Side-chain chemistry of a nanobody against a ferrichrome ABC transporter

The target is a ferrichrome ABC transporter from Pseudomonadota, possibly a single domain of it: MVGLELRDLGASYGGREVLSGITTPKLTGGQVVSLLGPNGAGKSTLFRRIFGILKGAGEVRIEGASSPRPIAYMPQDDGGRPALSVYEAVLLARMQGRRLQVSGEDHAEVDRVIALLDMGRLRGRPVGDLSGGQRQIVGVAQALVQRPQIVLMDEPTSALDLSRQIGLQTLMRSLAREQGLLVMIAQHDLGHALRFTDACLVIAEGGLAACGPTGEVITPALLRDIFEVEARVERCSKGIPQLMVDHRLGDLGVSAGRNLSKSAG

The starting nanobody, numbered sequentially rather than by an antibody scheme: DVQLQESGGGLVQAGGSLRLSCAASGSILDQLSLGWWRQAPGKEREFVARIRILIDTNLADSVKGRFTISIDSAENTLALQMNRLKPEDTAVYYCFASILREYWGQGTQVTVSS

A model of the two together, with the target as the first chain:
Amino acid sequence: MVGLELRDLGASYGGREVLSGITTPKLTGGQVVSLLGPNGAGKSTLFRRIFGILKGAGEVRIEGASSPRPIAYMPQDDGGRPALSVYEAVLLARMQGRRLQVSGEDHAEVDRVIALLDMGRLRGRPVGDLSGGQRQIVGVAQALVQRPQIVLMDEPTSALDLSRQIGLQTLMRSLAREQGLLVMIAQHDLGHALRFTDACLVIAEGGLAACGPTGEVITPALLRDIFEVEARVERCSKGIPQLMVDHRLGDLGVSAGRNLSKSAG
Amino acid sequence: DVQLQESGGGLVQAGGSLRLSCAASGSILDQLSLGWWRQAPGKEREFVARIRILIDTNLADSVKGRFTISIDSAENTLALQMNRLKPEDTAVYYCFASILREYWGQGTQVTVSS
């Protein structure tokens, strides 16, 4: 079973410290973890540090890795329009950073992932022609084809309508449970975090402001102090938690008195 | 596991309309693929219509222009609106839902008389 633990973790861009002192308990596979925080708090920087394309202080510890590349990183969609077909894009992700010829095993793994995600109708389509939802499922395929144990997803729902946001969140929770993956999702929607995730990390002011089970971390105090909203968490008749935002503190000319980091995130 | 329950079947004259509904034990939006299949007596089960939330909506050629598939979020149901029904539409209609695994309803009978 894979486990991820951060020890006194930091990261810098161009000599400027964006993150410091991030320590977590071991995060185990089979669950979805939200990475939360205000805009510019350093969520993408943290993922880049965990993935290893950004260096910094401290340690990223991975337990139970079954390969030398246990992490797949799905960066935020930048709106690019690559000329590749869906099949070619997934195959290229399988080959990532390698000079080897494409093998029958590579084709078989691409075929397996396309079948798993029911993407057969997209196979020959150019990625540039796809809708946002279709591009996001291709991104999931590109991550899965690498056979990861840890998947980092940077704002994967930001360009999707509500039904597709729910669909993608539900897909990732199902994949985490069925394949034992540790899925970490950087996102802004606290309601989705409450509904679809097991644990969360909250980054503010370049550090870890909270960490733990999602239902214990997302409280009225957190929402007021970190997110500058007056809100409550209620349950529907079926016990499903819902975030009820009463108003924004900034809308009333009142600040909650928090000090957010001035660093770029 | 997801439990699916169809309703809205019955007897209708040719040219008439019916609306089938499918309720899920959880939120219908917790599924990625939702659809309808049908089986006439002595025939194999055949595809009618499917919504793939992240991909597309698709209907069988035999029902295009007559049937519409939709999700009713307020009622938490999958719906199949069937217009200009023909005797060959007579079948048991099954609701289908999937997120990595498939779930099926028990079916509802639709009978179209001449």
């Amino acid at each position: 079973m894979v486990g991820l633990e951060l020890r006194d973790l930091g990261a810098s861009y161009g000599g400027r410290e964006v993150l410091s002192g991030i320590t977590t308990p071991k995060l185990t596979g089979g669950q979805v973890v939200s990475l939360l925080g205000p805009n510019g708090a350093g969520k993408s920087t943290l993922f880049r540090r965990i993935f290893g394309i950004l260096k910094g202080a401290g340690e990223v510890r991975i337990e139970g890795a079954s390969s030398p590349r246990p992490i797949a990183y799905m960066p935020q969609d930048d709106g690019g329009r690559p000329a590749l077909s869906v099949y070619e894009a997934v195959l290229l992700a399988r080959m990532q950073g390698r000079r080897l010829q494409v093998s029958g095993e590579d084709h078989a793994e691409v075929d397996r992932v396309i079948a798993l995600l029911d993407m057969g109708r997209l196979r020959g389509r150019p990625v540039g022609d796809l809708s946002g939802g279709q591009r996001q499922i291709v991104g999931v395929a590109q991550a899965l084809v690498q056979r990861p144990q840890i998947v980092l997803m940077d704002e994967p729902t930001s360009a999707l309508d509500l039904s597709r946001q729910i669909g993608l969140q539900t897909l990732m929770r199902s994949l985490a449970r069925e394949q034992g993956l540790l899925v970490m999702i950087a996102q802004h929607d606290l309601g989705h975090a409450l509904r679809f995730t097991d644990a969360c990390l909250v980054i503010a002011e370049g550090g870890l402001a909270a960490c733990g089970p999602t239902g214990e971390v997302i409280t009225p105090a957190l929402l007021r102090d970190i997110f500058e909203v007056e809100a409550r968490v209620e349950r529907c008749s079926k016990g499903i938690p819902q975030l009820m935002v009463d108003h924004r503190l900034g809308d009333l000319g009142v600040s909650a008195g928090r000090n957010l980091s001035k660093s770029a995130g | 596991d997801v439990q699916l329950q169809e309703s809205g079947g019955g007897l209708v004259q040719a040219g008439g309309s019916l609306r089938l509904s499918c309720a899920a034990s959880g939120s219908i939006l917790d599924q990625l693929s939702l659809g309808w299949w049908r089986q006439a007596p002595g025939k194999e089960r055949e595809f009618v219509a499917r919504i793939r939330i992240l991909i597309d909506t698709n209907l069988a050629d035999s029902v295009k222009g007559r049937f519409t598939i939709s999700i009713d979020s307020a009622e938490n149901t999958l719906a199949l609106q069937m217009n200009r029904l023909k005797p060959e539409d007579t079948a048991v209609y099954y609701c289908f839902a999937s997120i990595l695994r498939e779930y099926w309803g028990q079916g509802t009978q639709v009978t179209v008389s001449s």

All structures and outcomes here are computed rather than measured, so each statement about binding is a prediction drawn from a modeled interface.

Round 1 applies L32V/N58H to the nanobody, and predicted binding is sharply reduced. At the start, L32 in the binder's CDR1 loop rests on target G167 and L171, while N58 in CDR2 lies against target R121. The variant cannot be placed reliably on the target, so its contacts are unknown. Valine has a shorter reach than leucine, and a histidine ring may fit poorly beside arginine, but neither mutation can be blamed alone. The starting sequence remains the working design.

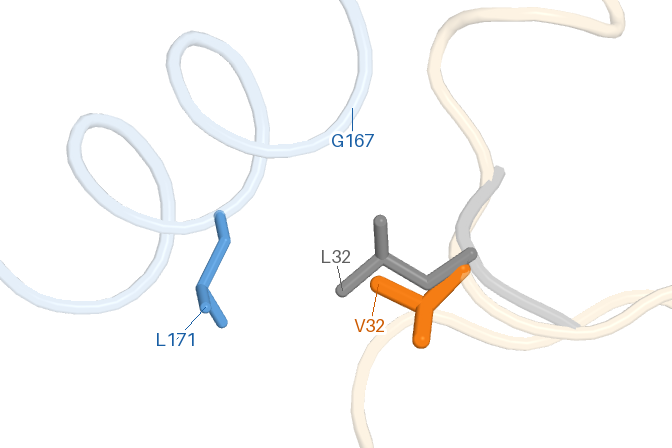
L32V near target G167 and L171, with the variant laid onto the earlier design's pose, the old side chain in gray, the new one in orange and target residues in blue. The close-ups each come from a single predicted structure, whose polar contacts are dashed; some don't hold up in repeat predictions, and the text doesn't count them.

In round 2, R52N improves predicted binding by a wide margin. Binder R52 in CDR2 forms a salt bridge with target D118, but it also sits close to the positive charge of target R121. Asparagine keeps a hydrogen bond to D118 without that repulsion, which plausibly explains the gain. The surrounding interface shifts too: binder S33 gains a hydrogen bond to D118, binder R50 packs against the same aspartate, and binder L54 reaches target G167. Meanwhile binder D30 loses its salt bridge to target R195, and binder L32 leaves target G167 and L171. R52N is carried into the working design.

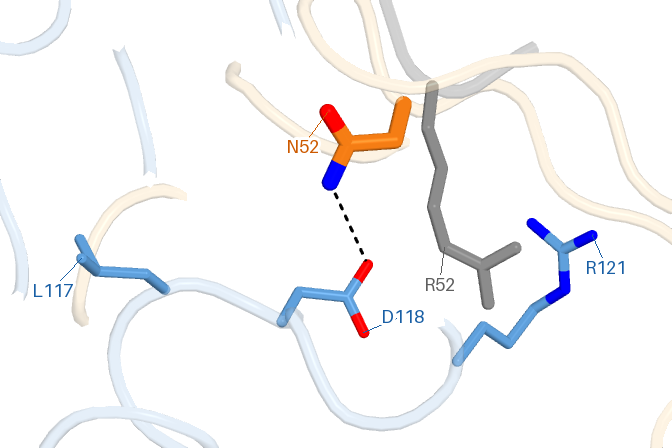
R52N with target L117, D118 and R121.

Round 3 tests L54T, and predicted affinity falls steeply. Binder L54 in CDR2 nestles among target I137, R164, G167 and L168, all in helices. Glycine leaves room on a helix surface, and leucine can fill such a space while touching the hydrocarbon around it. Threonine is shorter and more polar, so it probably fills this site poorly, although the variant gives no dependable pose to inspect. Leucine stays.

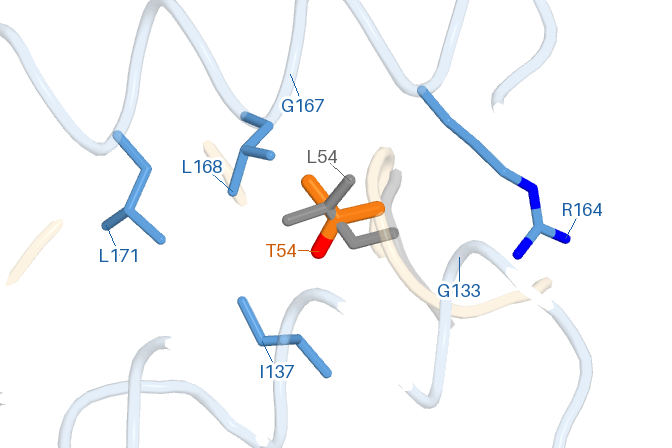
L54T among target G133, I137, R164, G167, L168 and L171.

With D30Y/R101L, round 4 comes out far behind in the prediction. In the working design, binder D30 now forms a salt bridge with target R173, and R101 in the binder's CDR3 just grazes target E178. Both mutations replace a charge that complements its target neighbor with an uncharged, more hydrophobic group. Lost electrostatic attraction is a reasonable guess, but the modeled complex is too uncertain to show it, and the two effects cannot be separated. Neither mutation is kept.

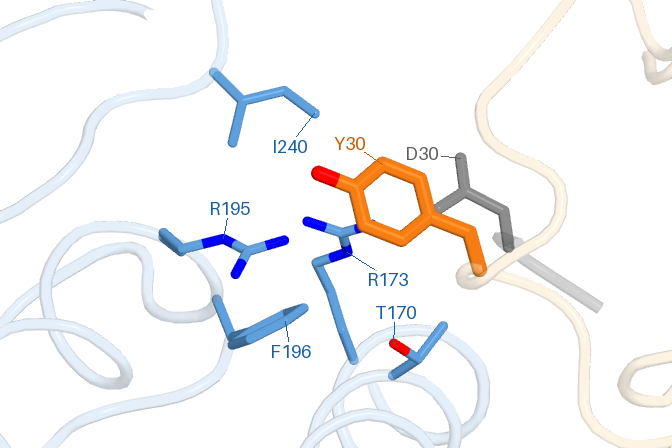
D30Y with target T170, R173, R195, F196 and I240.

Round 5 pairs R50T/N58D, and predicted binding is essentially unchanged. Binder R50 makes a salt bridge with target D118 while lying near the like charge of target R121; threonine hardly reaches D118. Binder D58 still lies against R121 but lacks the hydrogen bond that asparagine makes there. Elsewhere, binder N52 trades its bond to the D118 side chain for bonds to the backbone of target L117 and D118, binder L32 meets target I137, and the backbone of binder I55 loses its bond to target Q134. Gains and losses may simply cancel. The working design stays as it is.

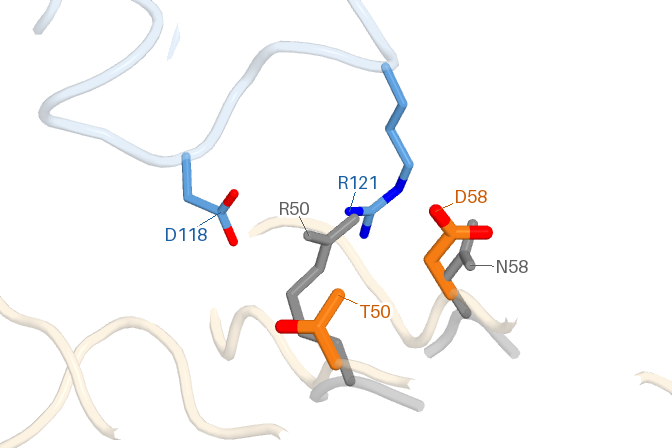
R50T/N58D beside target D118 and R121.

Round 6 introduces N52S/I99K, and predicted affinity falls. Serine at binder position 52 still hydrogen bonds to target D118. In CDR3, binder I99 covers target T170, L171 and S174, whereas lysine keeps only S174, to which it hydrogen bonds. Binder L32 regains target L171, and the backbone of binder L54 and I55 bonds to target R164. Against that, binder D30 loses its salt bridge to target R173, binder R50 its packing on D118, and I55 its bond to target Q134. Uncovering a partly nonpolar helix face is a plausible cost, though N52S may share responsibility. The pair is dropped.

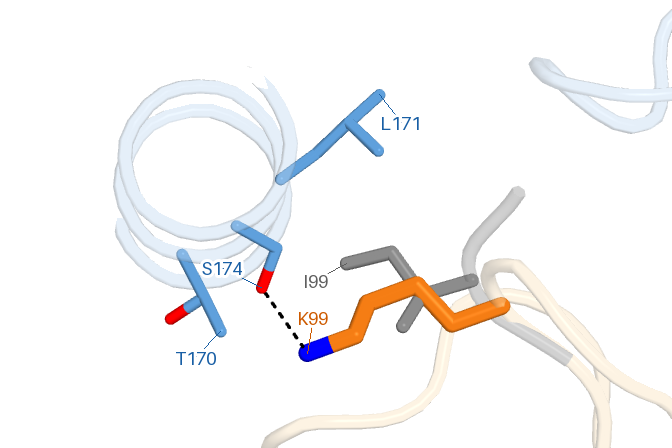
I99K with target T170, L171 and S174.

Round 7 brings S33V/N58D, and predicted affinity rises. Valine at binder position 33 gives up serine's hydrogen bond to target D118 but continues to pack on it. Binder D58 likewise stays against target R121 without asparagine's hydrogen bond. Binder N52 adds a bond to the backbone of target L117, while binder L100 loses touch with target L171. Valine may fit more snugly, and aspartate may benefit from the nearby positive charge, but neither is tested alone. Both join R52N in the working design.

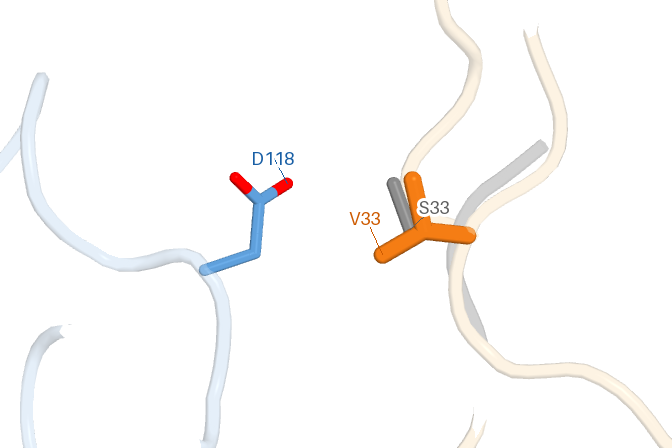
S33V next to target D118.

In round 8, R50T/D56F greatly reduces predicted binding. The mutations remove the salt bridges from binder R50 to target D118 and from binder D56 to target R121, and no trustworthy pose emerges. Since R50T is tolerated alongside N58D in round 5, suspicion falls mainly on D56F, whose ring offers arginine no negative charge. The backgrounds differ, however, so this is only an inference. Both mutations are discarded.

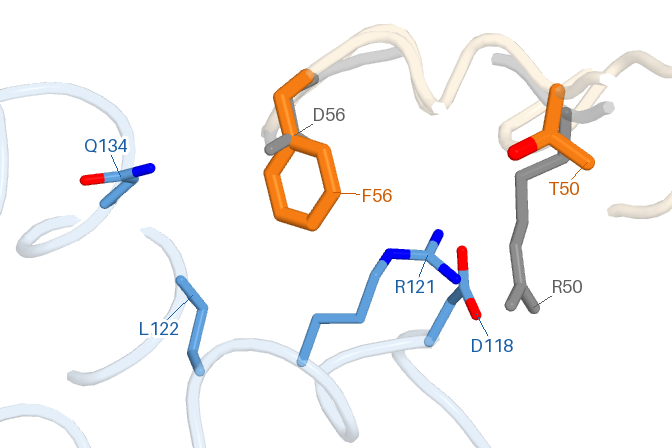
R50T/D56F with target D118, R121, L122 and Q134.

D56R is the sole mutation of round 9, and the variant lands far behind in the prediction. Binder D56 holds target R121 through a backbone hydrogen bond as well as the salt bridge. Arginine reverses the charge and adds length, probably turning attraction into repulsion, though the variant's placement is unresolved. Together with round 8, this suggests that position 56 favors a small acidic side chain. Aspartate is retained.

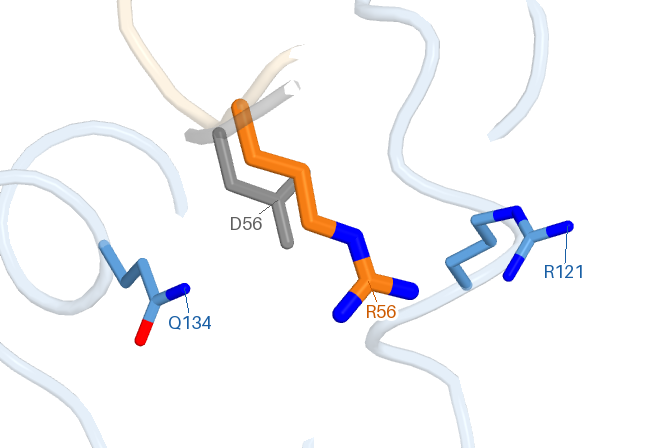
D56R near target R121 and Q134.

Round 10 makes the mutation I55W, and predicted affinity drops heavily. Binder I55 fits against target M119, L122 and I137, and its backbone hydrogen bonds to target Q134. Tryptophan is also hydrophobic, yet it yields no convincing complex. The likely problem is shape, since a broad, rigid ring may not fit where a compact branched chain does. The working design keeps isoleucine.

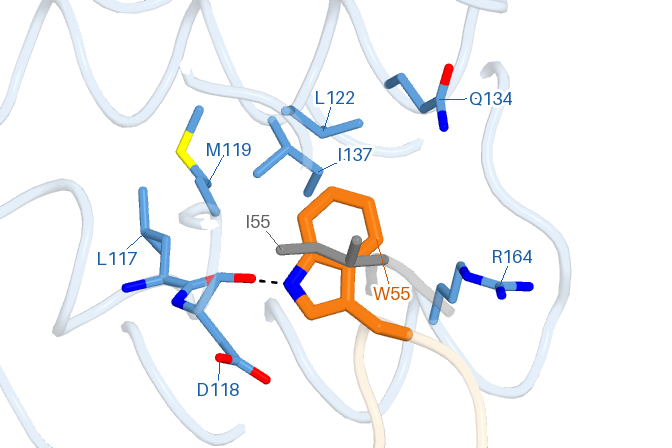
I55W amid target residues including M119, L122, Q134 and I137.

For I99V in round 11, predicted binding is reduced. Valine touches target T170, L171 and S174, just as isoleucine does, and the only contact lost lies elsewhere, between binder L32 and target L117. The local contacts therefore do not explain the result, though a side chain one carbon smaller may cover the same surface less fully. I99 remains.

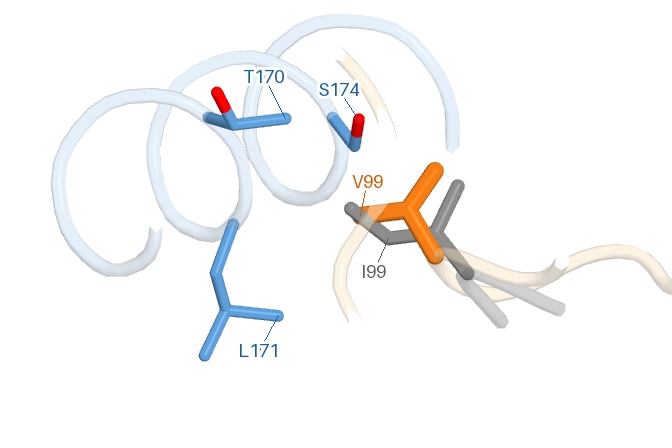
I99V against target T170, L171 and S174.

Round 12 combines N52D/L54T, with a large fall in predicted affinity. Binder N52 hydrogen bonds to target D118 and the backbone of target L117. Aspartate lacks the amide's donor group and would put a negative charge next to D118. L54T again removes the leucine lodged among target I137, R164, G167 and L168. The variant has no reliable pose, and because L54T alone is very damaging in round 3, the cost of N52D cannot be judged. Neither is adopted.

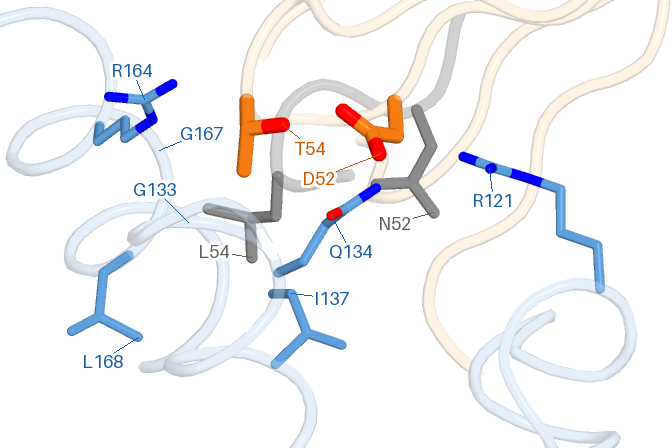
N52D/L54T with target residues including R121, I137, R164, G167 and L168.

Round 13 tries L29N, which leaves predicted binding about where it was. Binder L29 packs on target I166 in the starting complex, but in the working design it only brushes target T170, and asparagine does the same. A side chain at the fringe of the interface can apparently switch from nonpolar to polar with little consequence. The mutation is not carried forward.

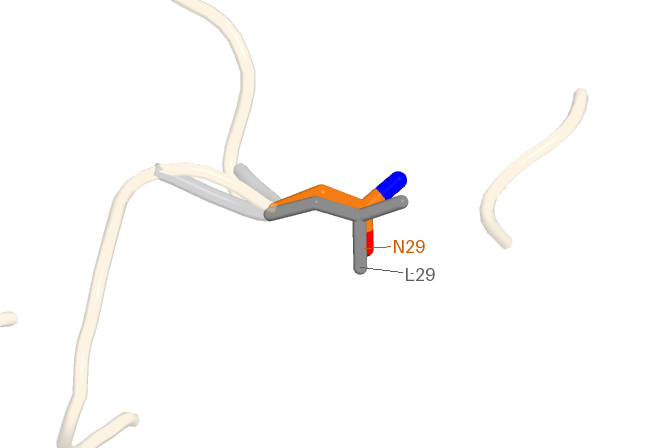
L29N, with no target residue near enough to be drawn.

In round 14, L32E strongly reduces predicted binding. Binder L32 packs on target L117, whereas glutamate makes only glancing contact with target L117, D118, I137 and L171. Binder N52 also loses its bond to the L117 backbone, and a new salt bridge from binder D58 to target R121 does not rescue the variant. A carboxylate is probably ill suited here, since it would shed water only to meet hydrocarbon and another acid. Leucine is kept.

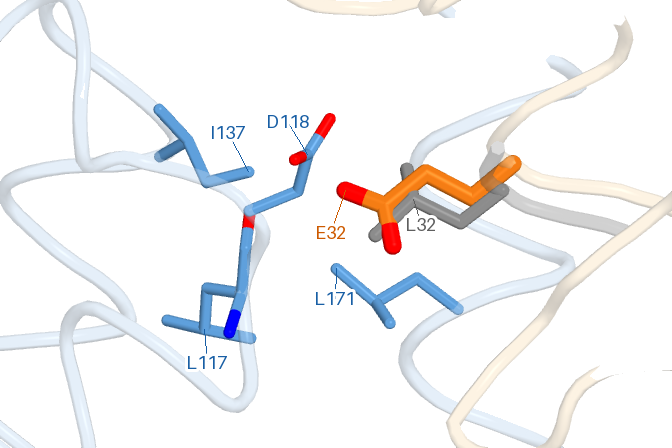
L32E among target L117, D118, I137 and L171.

Round 15 tests R50N/L100G, and the variant trails far behind in the prediction. At binder position 50, the salt bridge to target D118 becomes a hydrogen bond. Binder L100 lies across target L116, S174 and L175, while glycine scarcely reaches L116, and neighboring binder I99 loses target T170. Glycine both removes a nonpolar side chain and can loosen a loop. Given that R50 is replaceable in round 5, L100G is the likelier cause, although it is not isolated. The working design is unchanged.

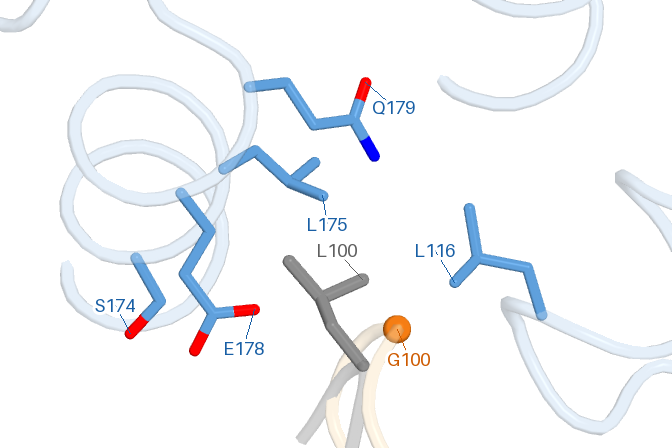
L100G with target L116, S174, L175, E178 and Q179.

With V33T/E102S in round 16, predicted affinity falls. Threonine at binder position 33 keeps valine's packing on target D118 and adds a hydrogen bond to it, but binder N52 loses its bond to the backbone of target L117. Binder position 102 makes no consistent target contact as either residue. The pattern mirrors round 7, hinting that a hydroxyl at 33 alters how N52 sits, though an indirect effect of E102S cannot be excluded. Both mutations are set aside.

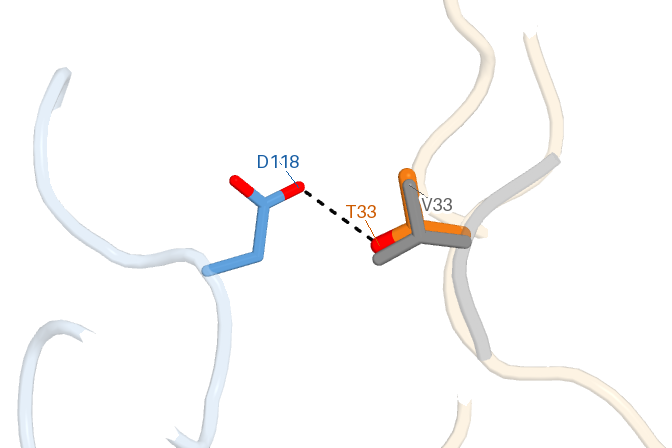
V33T beside target D118.

The best design overall carries S33V/R52N/N58D and comes out far ahead of the start in the prediction, with moderate confidence in its modeled interface. Its sequence is: DVQLQESGGGLVQAGGSLRLSCAASGSILDQLVLGWWRQAPGKEREFVARINILIDTDLADSVKGRFTISIDSAENTLALQMNRLKPEDTAVYYCFASILREYWGQGTQVTVSS

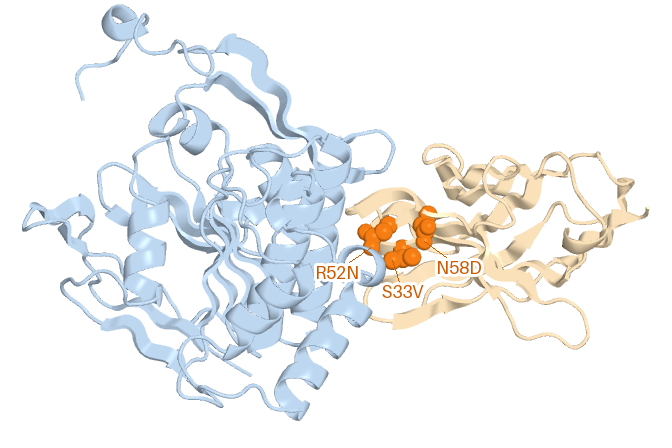
The whole final complex, with the target in pale blue, the binder in pale orange and the side chains changed by S33V/R52N/N58D as orange spheres.

Against this target, the predictions favor well-fitted aliphatic side chains on the helical surface. In the binder's CDR2, L54 sits among target I137, R164, G167 and L168, and I55 meets target M119, L122 and I137. In CDR3, I99 and L100 together cover target L116, T170, L171, S174 and L175, while L32 in CDR1 rests on target L117. Size appears to matter along with hydrophobicity, since both tryptophan at 55 and valine at 99 reduce predicted binding.

Around target D118 and R121, the predictions favor a neutral hydrogen-bonding residue at binder position 52, where asparagine gives the clearest gain, and aspartate at 56. Binder V33 and D58 are favored as a pair, while positions 29 and 50 appear more tolerant. The salt bridges from binder D30 to target R173 and from binder R101 to target E178 seem worth preserving, although they are only tested together. The changes to avoid are arginine at binder positions 52 or 56, a charge like glutamate at 32, a short polar residue at 54, excess bulk at 55, and trimming the nonpolar side chain at 99 or, probably, at 100.